Side-chain changes in a minibinder for an anti-sigma factor antagonist

The target is an anti-sigma factor antagonist from Micromonospora, or possibly one domain of it: MIPIPTWQHHVRVEHDRSVLTLSGEIDVNAAARLLDLLTATINTAELVEVDVHAVEFIDSTVISALITARNTATAVGRRLVLVNATGRVRRILQITGVLDSLLPGSS

The starting design is a minibinder of 74 residues: MSDEELNRISPEQARAYARRARRVAARAGGDDRRTYLAIADGVLRFNRIMLRKRPEPSHRRMFRRLIEAVRRLD

This is the structural model for those sequences.
């Protein structure tokens, strides 16, 4: 049987930022595709906001991809930040010690 | 933890850290259970990455974070 996709994405490109909205449950099976998507989105704006309000689950491979993408953006003088992390997503980011490095600089 | 201490974590010790996280998950409910299981799985996965010939520094840092997270779990 063909597995049903567990996650979705949508990119909205604006003048001064791009918003990448993710939804569902994202794990190791998606990590490489997610990293490619994040990297491609960095090329669309000075600021990429990764909106995870509709994400129910991420694992350590997804966290690694987010950090890699943030570092890639910084290396080319751009910014990638995570917005709307709540629930389980916020909790695993706090427990692994990476939440502050992915959040915007001010509230 | 120091780089030296991190380098000494064997597959057997990584399995022990993963079991510790799973024990915490078994006592947890709902969302916490899935979170602690994800950390346990990450320990095993990133330990395997660390056994590669030249693991990336970012993967090394992630492995350290996972181990330190398990140490904070009770």
């Amino acid at each position: 049987m063909i597995p049903i996709p567990t996650w979705q994405h949508h990119v909205r490109v604006e003048h001064d930022r791009s918003v990448l909205t993710l939804s569902g449950e994202i794990d190791v099976n998606a990590a490489a595709r997610l990293l490619d998507l994040l990297t491609a989105t960095i090329n669309t704006a000075e600021l990429v906001e990764v909106d995870v309000h509709a994400v129910e689950f991420i694992d350590s491979t997804v966290i690694s991809a987010l950090i890699t993408a943030r570092n890639t953006a910084t290396a080319v003088g751009r910014r990638l930040v995570l917005v709307n992390a709540t629930g389980r997503v916020r909790r695993i980011l706090q427990i692994t010690g990476v939440l502050d490095s992915l959040l915007p600089g001010s509230s | 933890m120091s780089d030296e201490e991190l380098n000494r974590i064997s597959p057997e010790q990584a399995r022990a850290y993963a079991r510790r996280a799973r024990r915490v998950a078994a006592r947890a409910g709902g969302d916490d259970r899935r979170t602690y299981l994800a950390i346990a799985d990450g320990v095993l996965r990133f330990n395997r990455i660390m056994l590669r010939k030249r693991p990336e520094p970012s993967h090394r840092r992630m492995f350290r974070r996972l181990i330190e997270a398990v140490r904070r779990l009770d």

The site is mostly helical. The target offers hydrophobic side chains, including I63, I92 and I95, near the small polar S60, T61 and S64. Its R88 and R91 supply positive charge, while its loops contribute the acidic E25 and aromatic F57. The binder meets this surface with helices 3 and 4.

All structures and binding outcomes here are predictions from modeled complexes, not measurements. Each trial mutates the running best, initially the starting design, and is compared with it. Mutations always refer to the binder.

Trial 1, M62Y in helix 4, is predicted to destabilize the complex severely. The methionine lies against target S60, I63 and T96, whereas with tyrosine the binder cannot be placed reliably. A flexible chain probably fits this space in a way that a broad, rigid ring cannot.

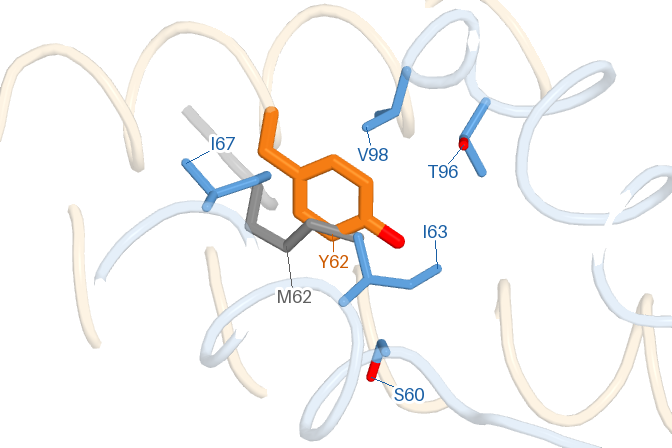
M62Y near target S60, I63 and T96, with the old side chain gray, the new one orange and target residues blue. Throughout, dashed lines are the polar contacts of just the one model drawn; the discussion ignores those that don't recur across predictions.

Trial 2 makes T35I in helix 3, and predicted affinity rises. Threonine touches only target I92; isoleucine also reaches R88 and R91. Replacing a hydroxyl with hydrocarbon plausibly suits I92 and the nonpolar stems of these arginines. Binder R34 loses its packing against target R88, and binder Y36 its hydrogen bond to R91, but T35I is carried forward.

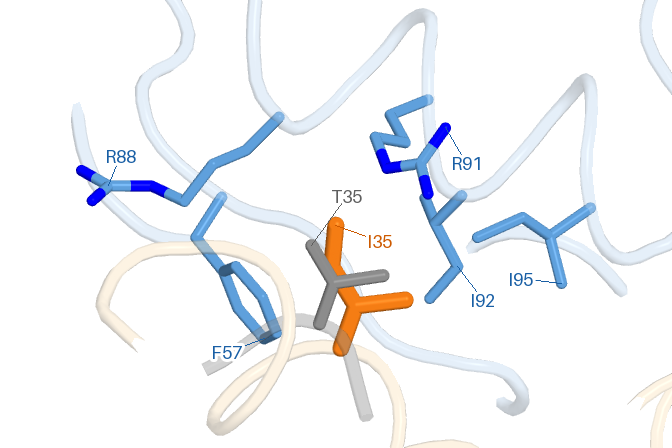
T35I beside target R88, R91 and I92.

In trial 3, R34F in helix 3, predicted binding is much weaker. The arginine forms a salt bridge with target E25 and rests on F57, although it sits near the like-charged R88. Phenylalanine contacts only R88. Removing the possible repulsion apparently does not repay the lost interactions.

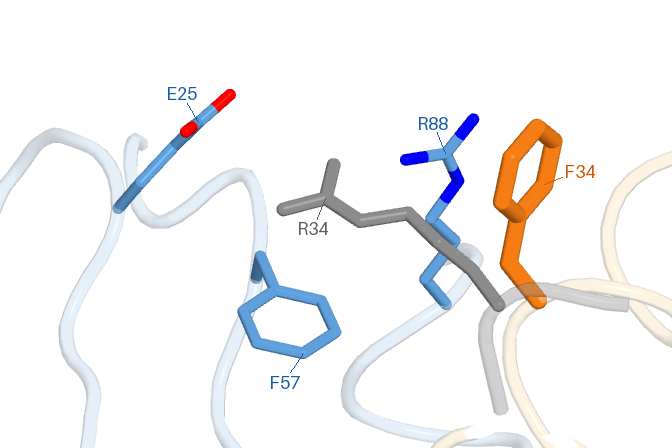
R34F with target E25, F57 and R88.

Trial 4 tries R34Y, which scores far below the running best. Tyrosine only grazes target R88, and binder I35 loses its contact with that residue. Neither aromatic replacement engages target E25 or F57, suggesting that this position needs arginine's reach and positive charge.

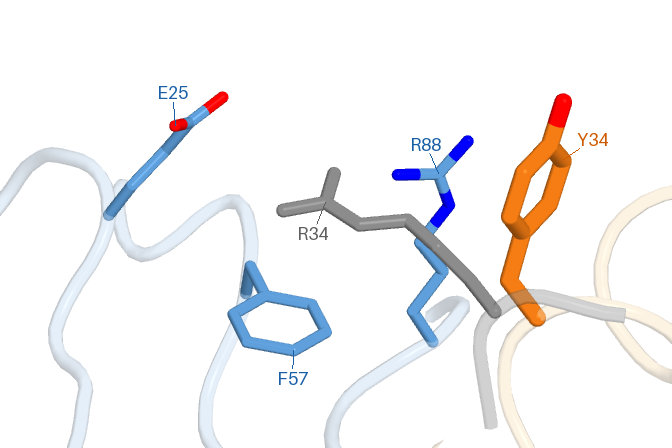
R34Y with target E25, F57 and R88.

Trial 5, H59Q in helix 4, is predicted to be helpful. Both histidine and glutamine merely brush target S64, though binder R65 gains a contact with target T96. The helix may settle a little differently, but the contacts at position 59 do not explain the gain. H59Q joins T35I in the running best.

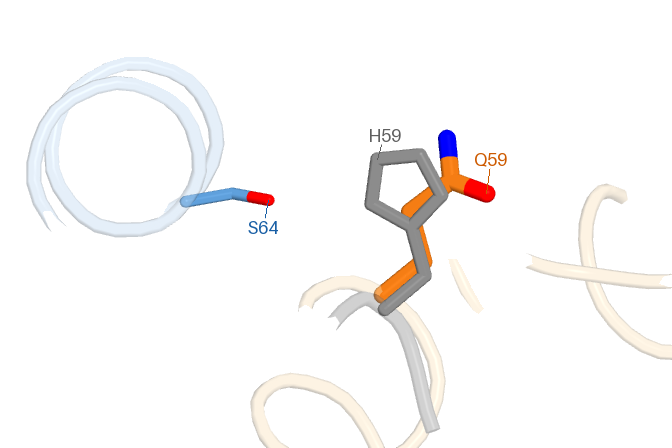
H59Q near target S64.

With G42I in trial 6, predicted affinity falls sharply. This helix 3 glycine lies just within reach of target S60, and the isoleucine variant has no dependable docking arrangement. Glycine may allow a close approach that a branched side chain obstructs, so sparse contact need not mean spare room.

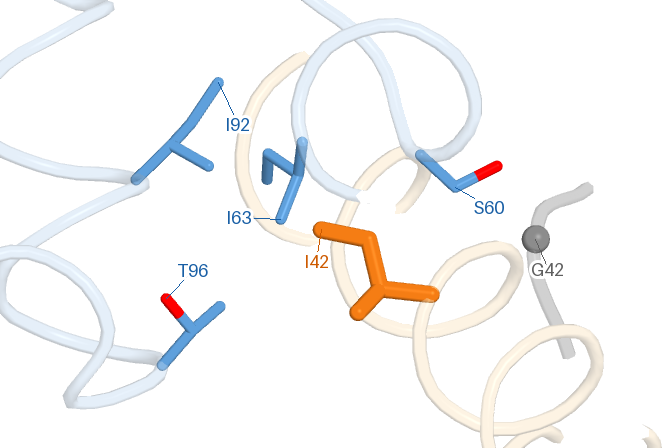
G42I facing target S60, I63, I92 and T96.

Trial 7, I35K, is predicted to be very harmful. Isoleucine's packing against target R88, R91 and I92 disappears, and the binder adopts a different pose, with lysine skimming target T74 and A75. A positive charge is probably unwelcome on a nonpolar patch flanked by arginines.

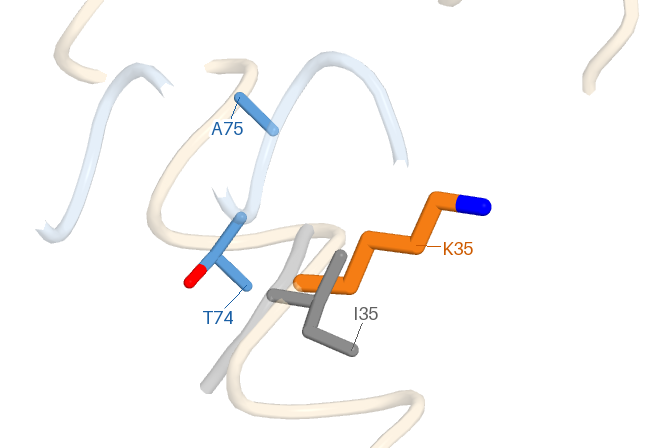
I35K near target T74 and A75, with the old binder laid onto the new pose.

Trial 8 makes D32E in helix 3 and scores far below the running best. Aspartate both nestles against target R91 and forms a salt bridge with it; glutamate keeps only the bridge. The extra methylene may spoil a close fit, although the visible change is small for so large a drop.

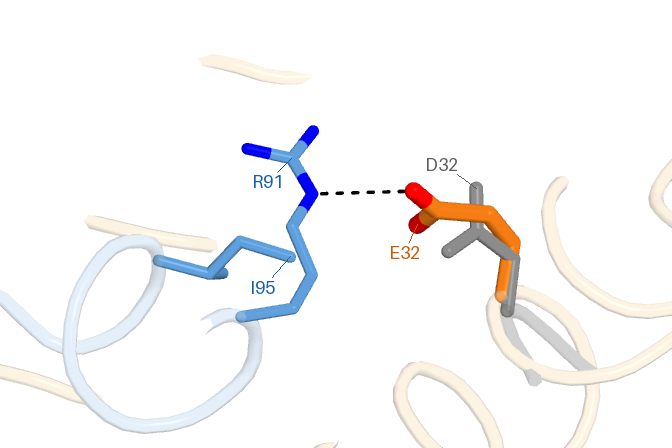
D32E beside target R91 and I95.

In trial 9, A38R in helix 3 is predicted to destabilize the complex greatly. Either side chain contacts target F57. Elsewhere, binder R34 regains packing against target R88, while binder R65 loses target T96. These shifts could mean that the bulky, charged arginine disturbs how the binder sits, but they give no clear cause.

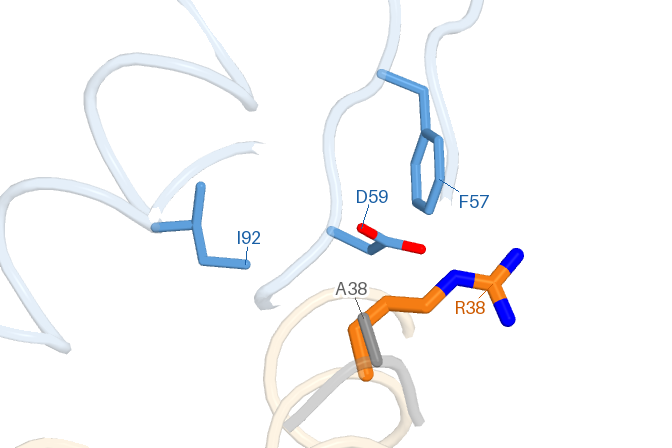
A38R near target F57, D59 and I92.

Trial 10, M1V, leaves predicted affinity about the same. Neither residue makes lasting contact with the target from the binder's N-terminal loop, which fits the lack of effect. The running best keeps methionine.

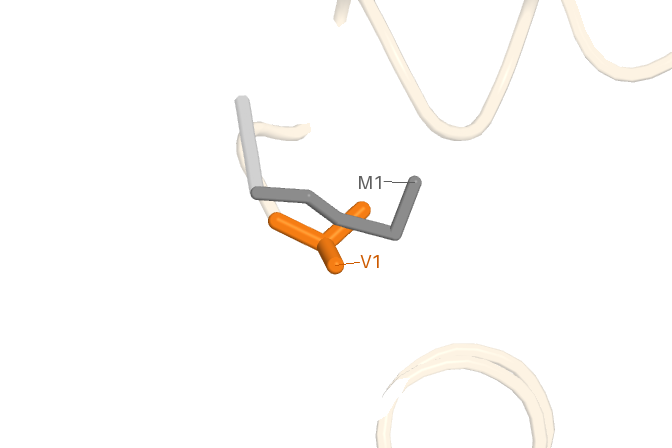
M1V, with no target residue close enough to be drawn.

Trial 11 combines S58E and R65T in helix 4, and predicted binding is weaker. Serine's hydrogen bond to target T68 gives way to simple packing by glutamate. Arginine lies along target T96, G97 and V98 and hydrogen-bonds to the G97 backbone, whereas threonine reaches only T96. Binder M62 also loses target T96. Any of these losses could matter, and the two mutations cannot be judged separately.

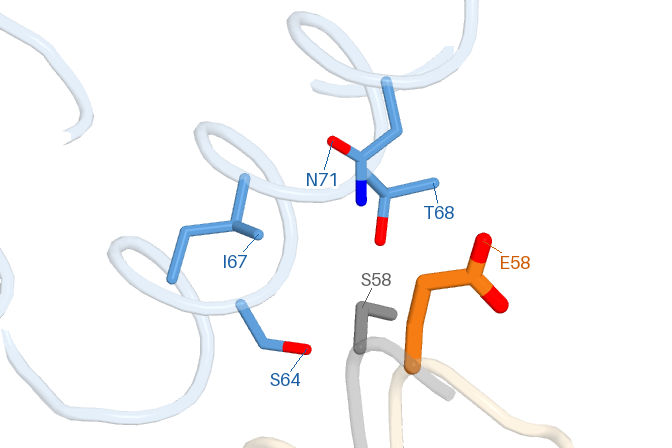
S58E near target S64, I67, T68 and N71.

Trial 12 pairs D31W with R34L in helix 3, and predicted affinity drops steeply. Beforehand, binder D31 forms a salt bridge with target R88, and binder R34 with target E25. Afterward, the binder's placement is uncertain. Neither hydrophobic replacement can pair with a charge, a likely cause, though each one's share is unknown.

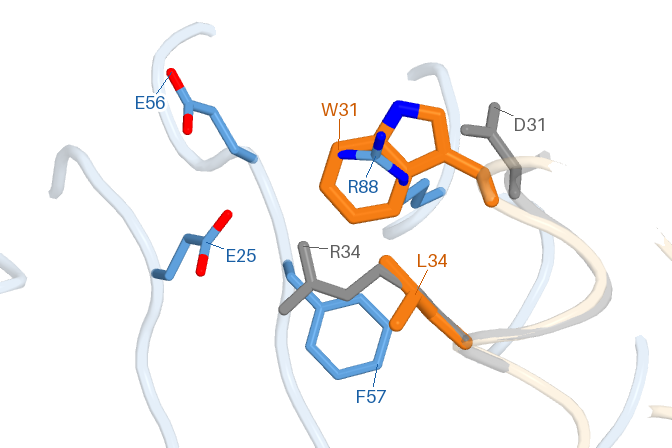
D31W and R34L near target E25, F57 and R88, with the variant laid onto the earlier design's pose.

In trial 13, I35L and S58L together are predicted to be very harmful. Isoleucine's contacts with target R88, R91 and I92 and serine's hydrogen bond to T68 give way to a complex with no trustworthy arrangement. Leucine branches differently from isoleucine and lacks serine's hydroxyl, so either mutation could be responsible.

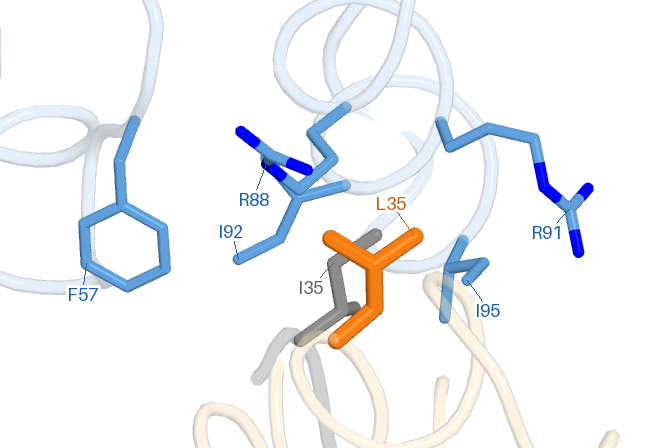
I35L beside target R88, R91 and I92.

Trial 14, R61E with L73A in helix 4, is predicted to stabilize the complex. Binder R61 sits near target R70, and glutamate removes that pairing of like charges without forming a steady contact. Position 73 has no persistent target contact before or after. Relief of repulsion is a reasonable explanation, but neither mutation is tested alone. Both enter the running best.

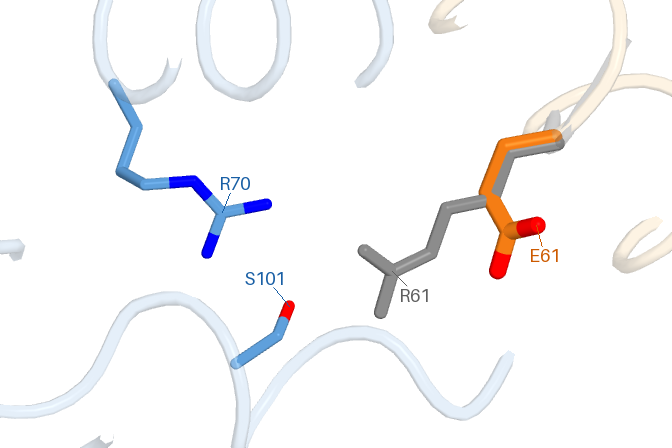
R61E near target R70 and S101.

Trial 15 introduces D31L and R72I, and predicted binding is far weaker. Leucine touches target G87, R88 and R91 but gives up aspartate's salt bridge to R88. In helix 4, isoleucine loses arginine's hydrogen bond to the target I95 backbone. The lost polar interactions appear to outweigh both the added packing and a new hydrogen bond from binder R65 to the target T96 backbone.

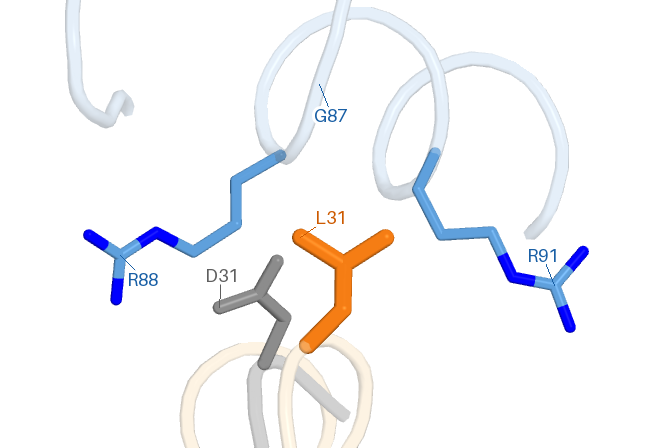
D31L beside target G87, R88 and R91.

Trial 16, N7R in helix 1, is predicted to be harmless, with no clear gain. Neither asparagine nor arginine steadily engages the target, so the added charge has no evident partner there. The mutation is not kept.

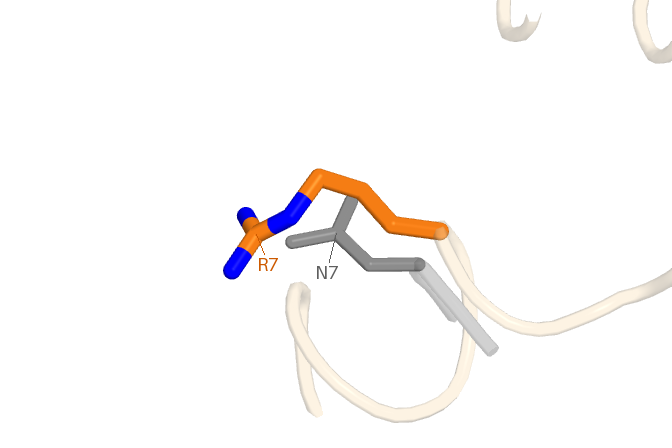
N7R, with no target residue near enough to show.

Trial 17 makes R65G and scores about level with the running best. Arginine contacts target T96 and V98 and hydrogen-bonds to the G97 backbone; glycine only lightly touches I95 and T96. The contacts do not explain this tolerance, though the cost of immobilizing a long side chain may offset what it contributes. Arginine stays.

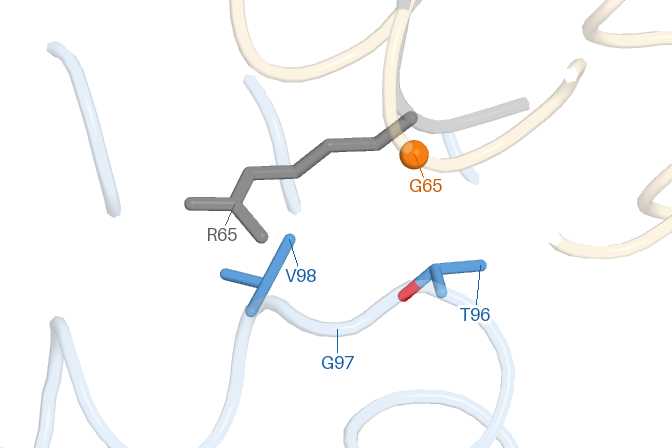
R65G beside target T96, G97 and V98.

With S58D in trial 18, predicted binding is essentially unchanged. Serine at this point rests against target I67 and T68 and hydrogen-bonds to T68. Aspartate hydrogen-bonds to target T68 and N71, while binder M62 loses its contact with target S60. This looks like an even exchange between short polar side chains, and serine is retained.

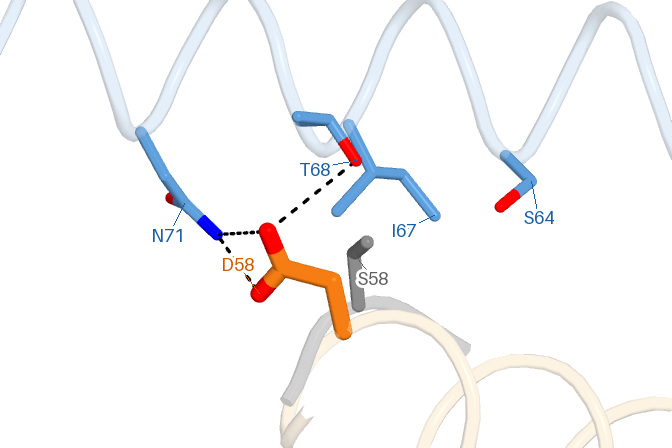
S58D near target I67, T68 and N71.

Trial 19 combines I35T and L66Y, and predicted affinity falls a long way. Threonine keeps target I92 but loses R91, while tyrosine in helix 4 keeps leucine's contact with target S60 and adds T96. Binder D31 loses its salt bridge to target R88, and binder R34 leaves target E25 and F57 to lean on R88. New contacts from binder S58 to target S64 and binder M62 to target I67 apparently cannot compensate. Undoing trial 2 probably contributes, but the effect of L66Y is not isolated.

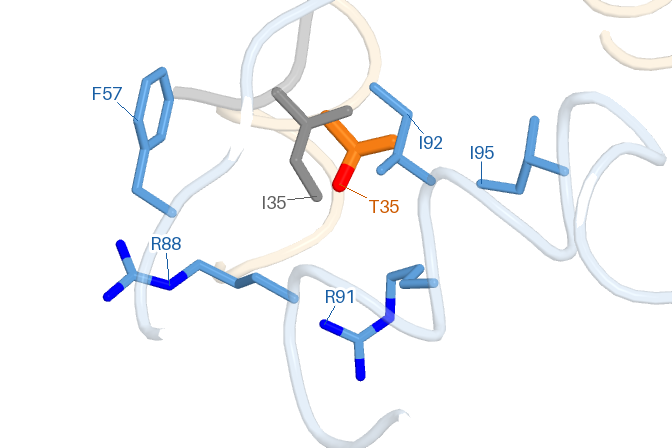
I35T with target F57, R88, R91 and I92.

The best design overall comes from trial 14, carries T35I, H59Q, R61E and L73A, and scores far above the start, with a confidently predicted interface. Its sequence is: MSDEELNRISPEQARAYARRARRVAARAGGDDRRIYLAIADGVLRFNRIMLRKRPEPSQREMFRRLIEAVRRAD

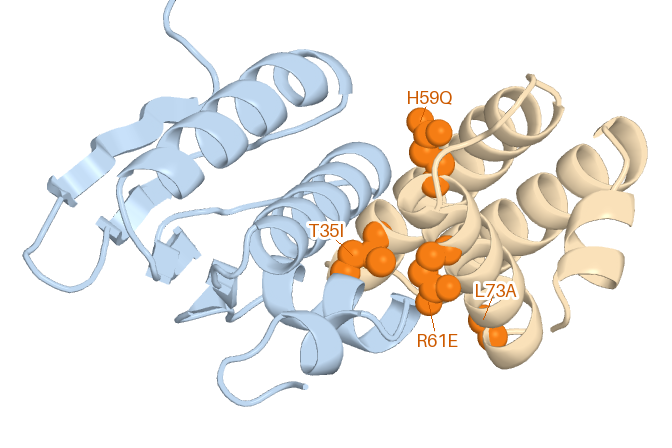
The whole final complex, with the target pale blue, the binder pale orange and side chains that differ from the start as orange spheres.

On binder helix 3, the predictions favor hydrophobic packing bordered by matched charges. Isoleucine at 35 sits against target R91 and I92, aspartates at 31 and 32 pair with target R88 and R91, and arginine at 34 reaches target E25 and F57. Size matters too: aspartate is preferred to glutamate at 32, and alanine at 38 and glycine at 42 to the bulky replacements tried. Binder Y36, R45 and F46 also contact the target but are not varied.

On binder helix 4, the predictions favor flexible methionine at 62 against target S60, I63 and T96, and glutamine over histidine at 59. Position 58 accepts serine or aspartate, each hydrogen-bonding to target T68, and 65 tolerates losing its side chain. Support for binder E61, L66, R72 and A73 comes only from paired mutations. Across the interface, the predictions argue against aromatic rings at binder positions 34 and 62, positive charge at 35, bulk at 38 and 42, and trading salt bridges for hydrophobic contact.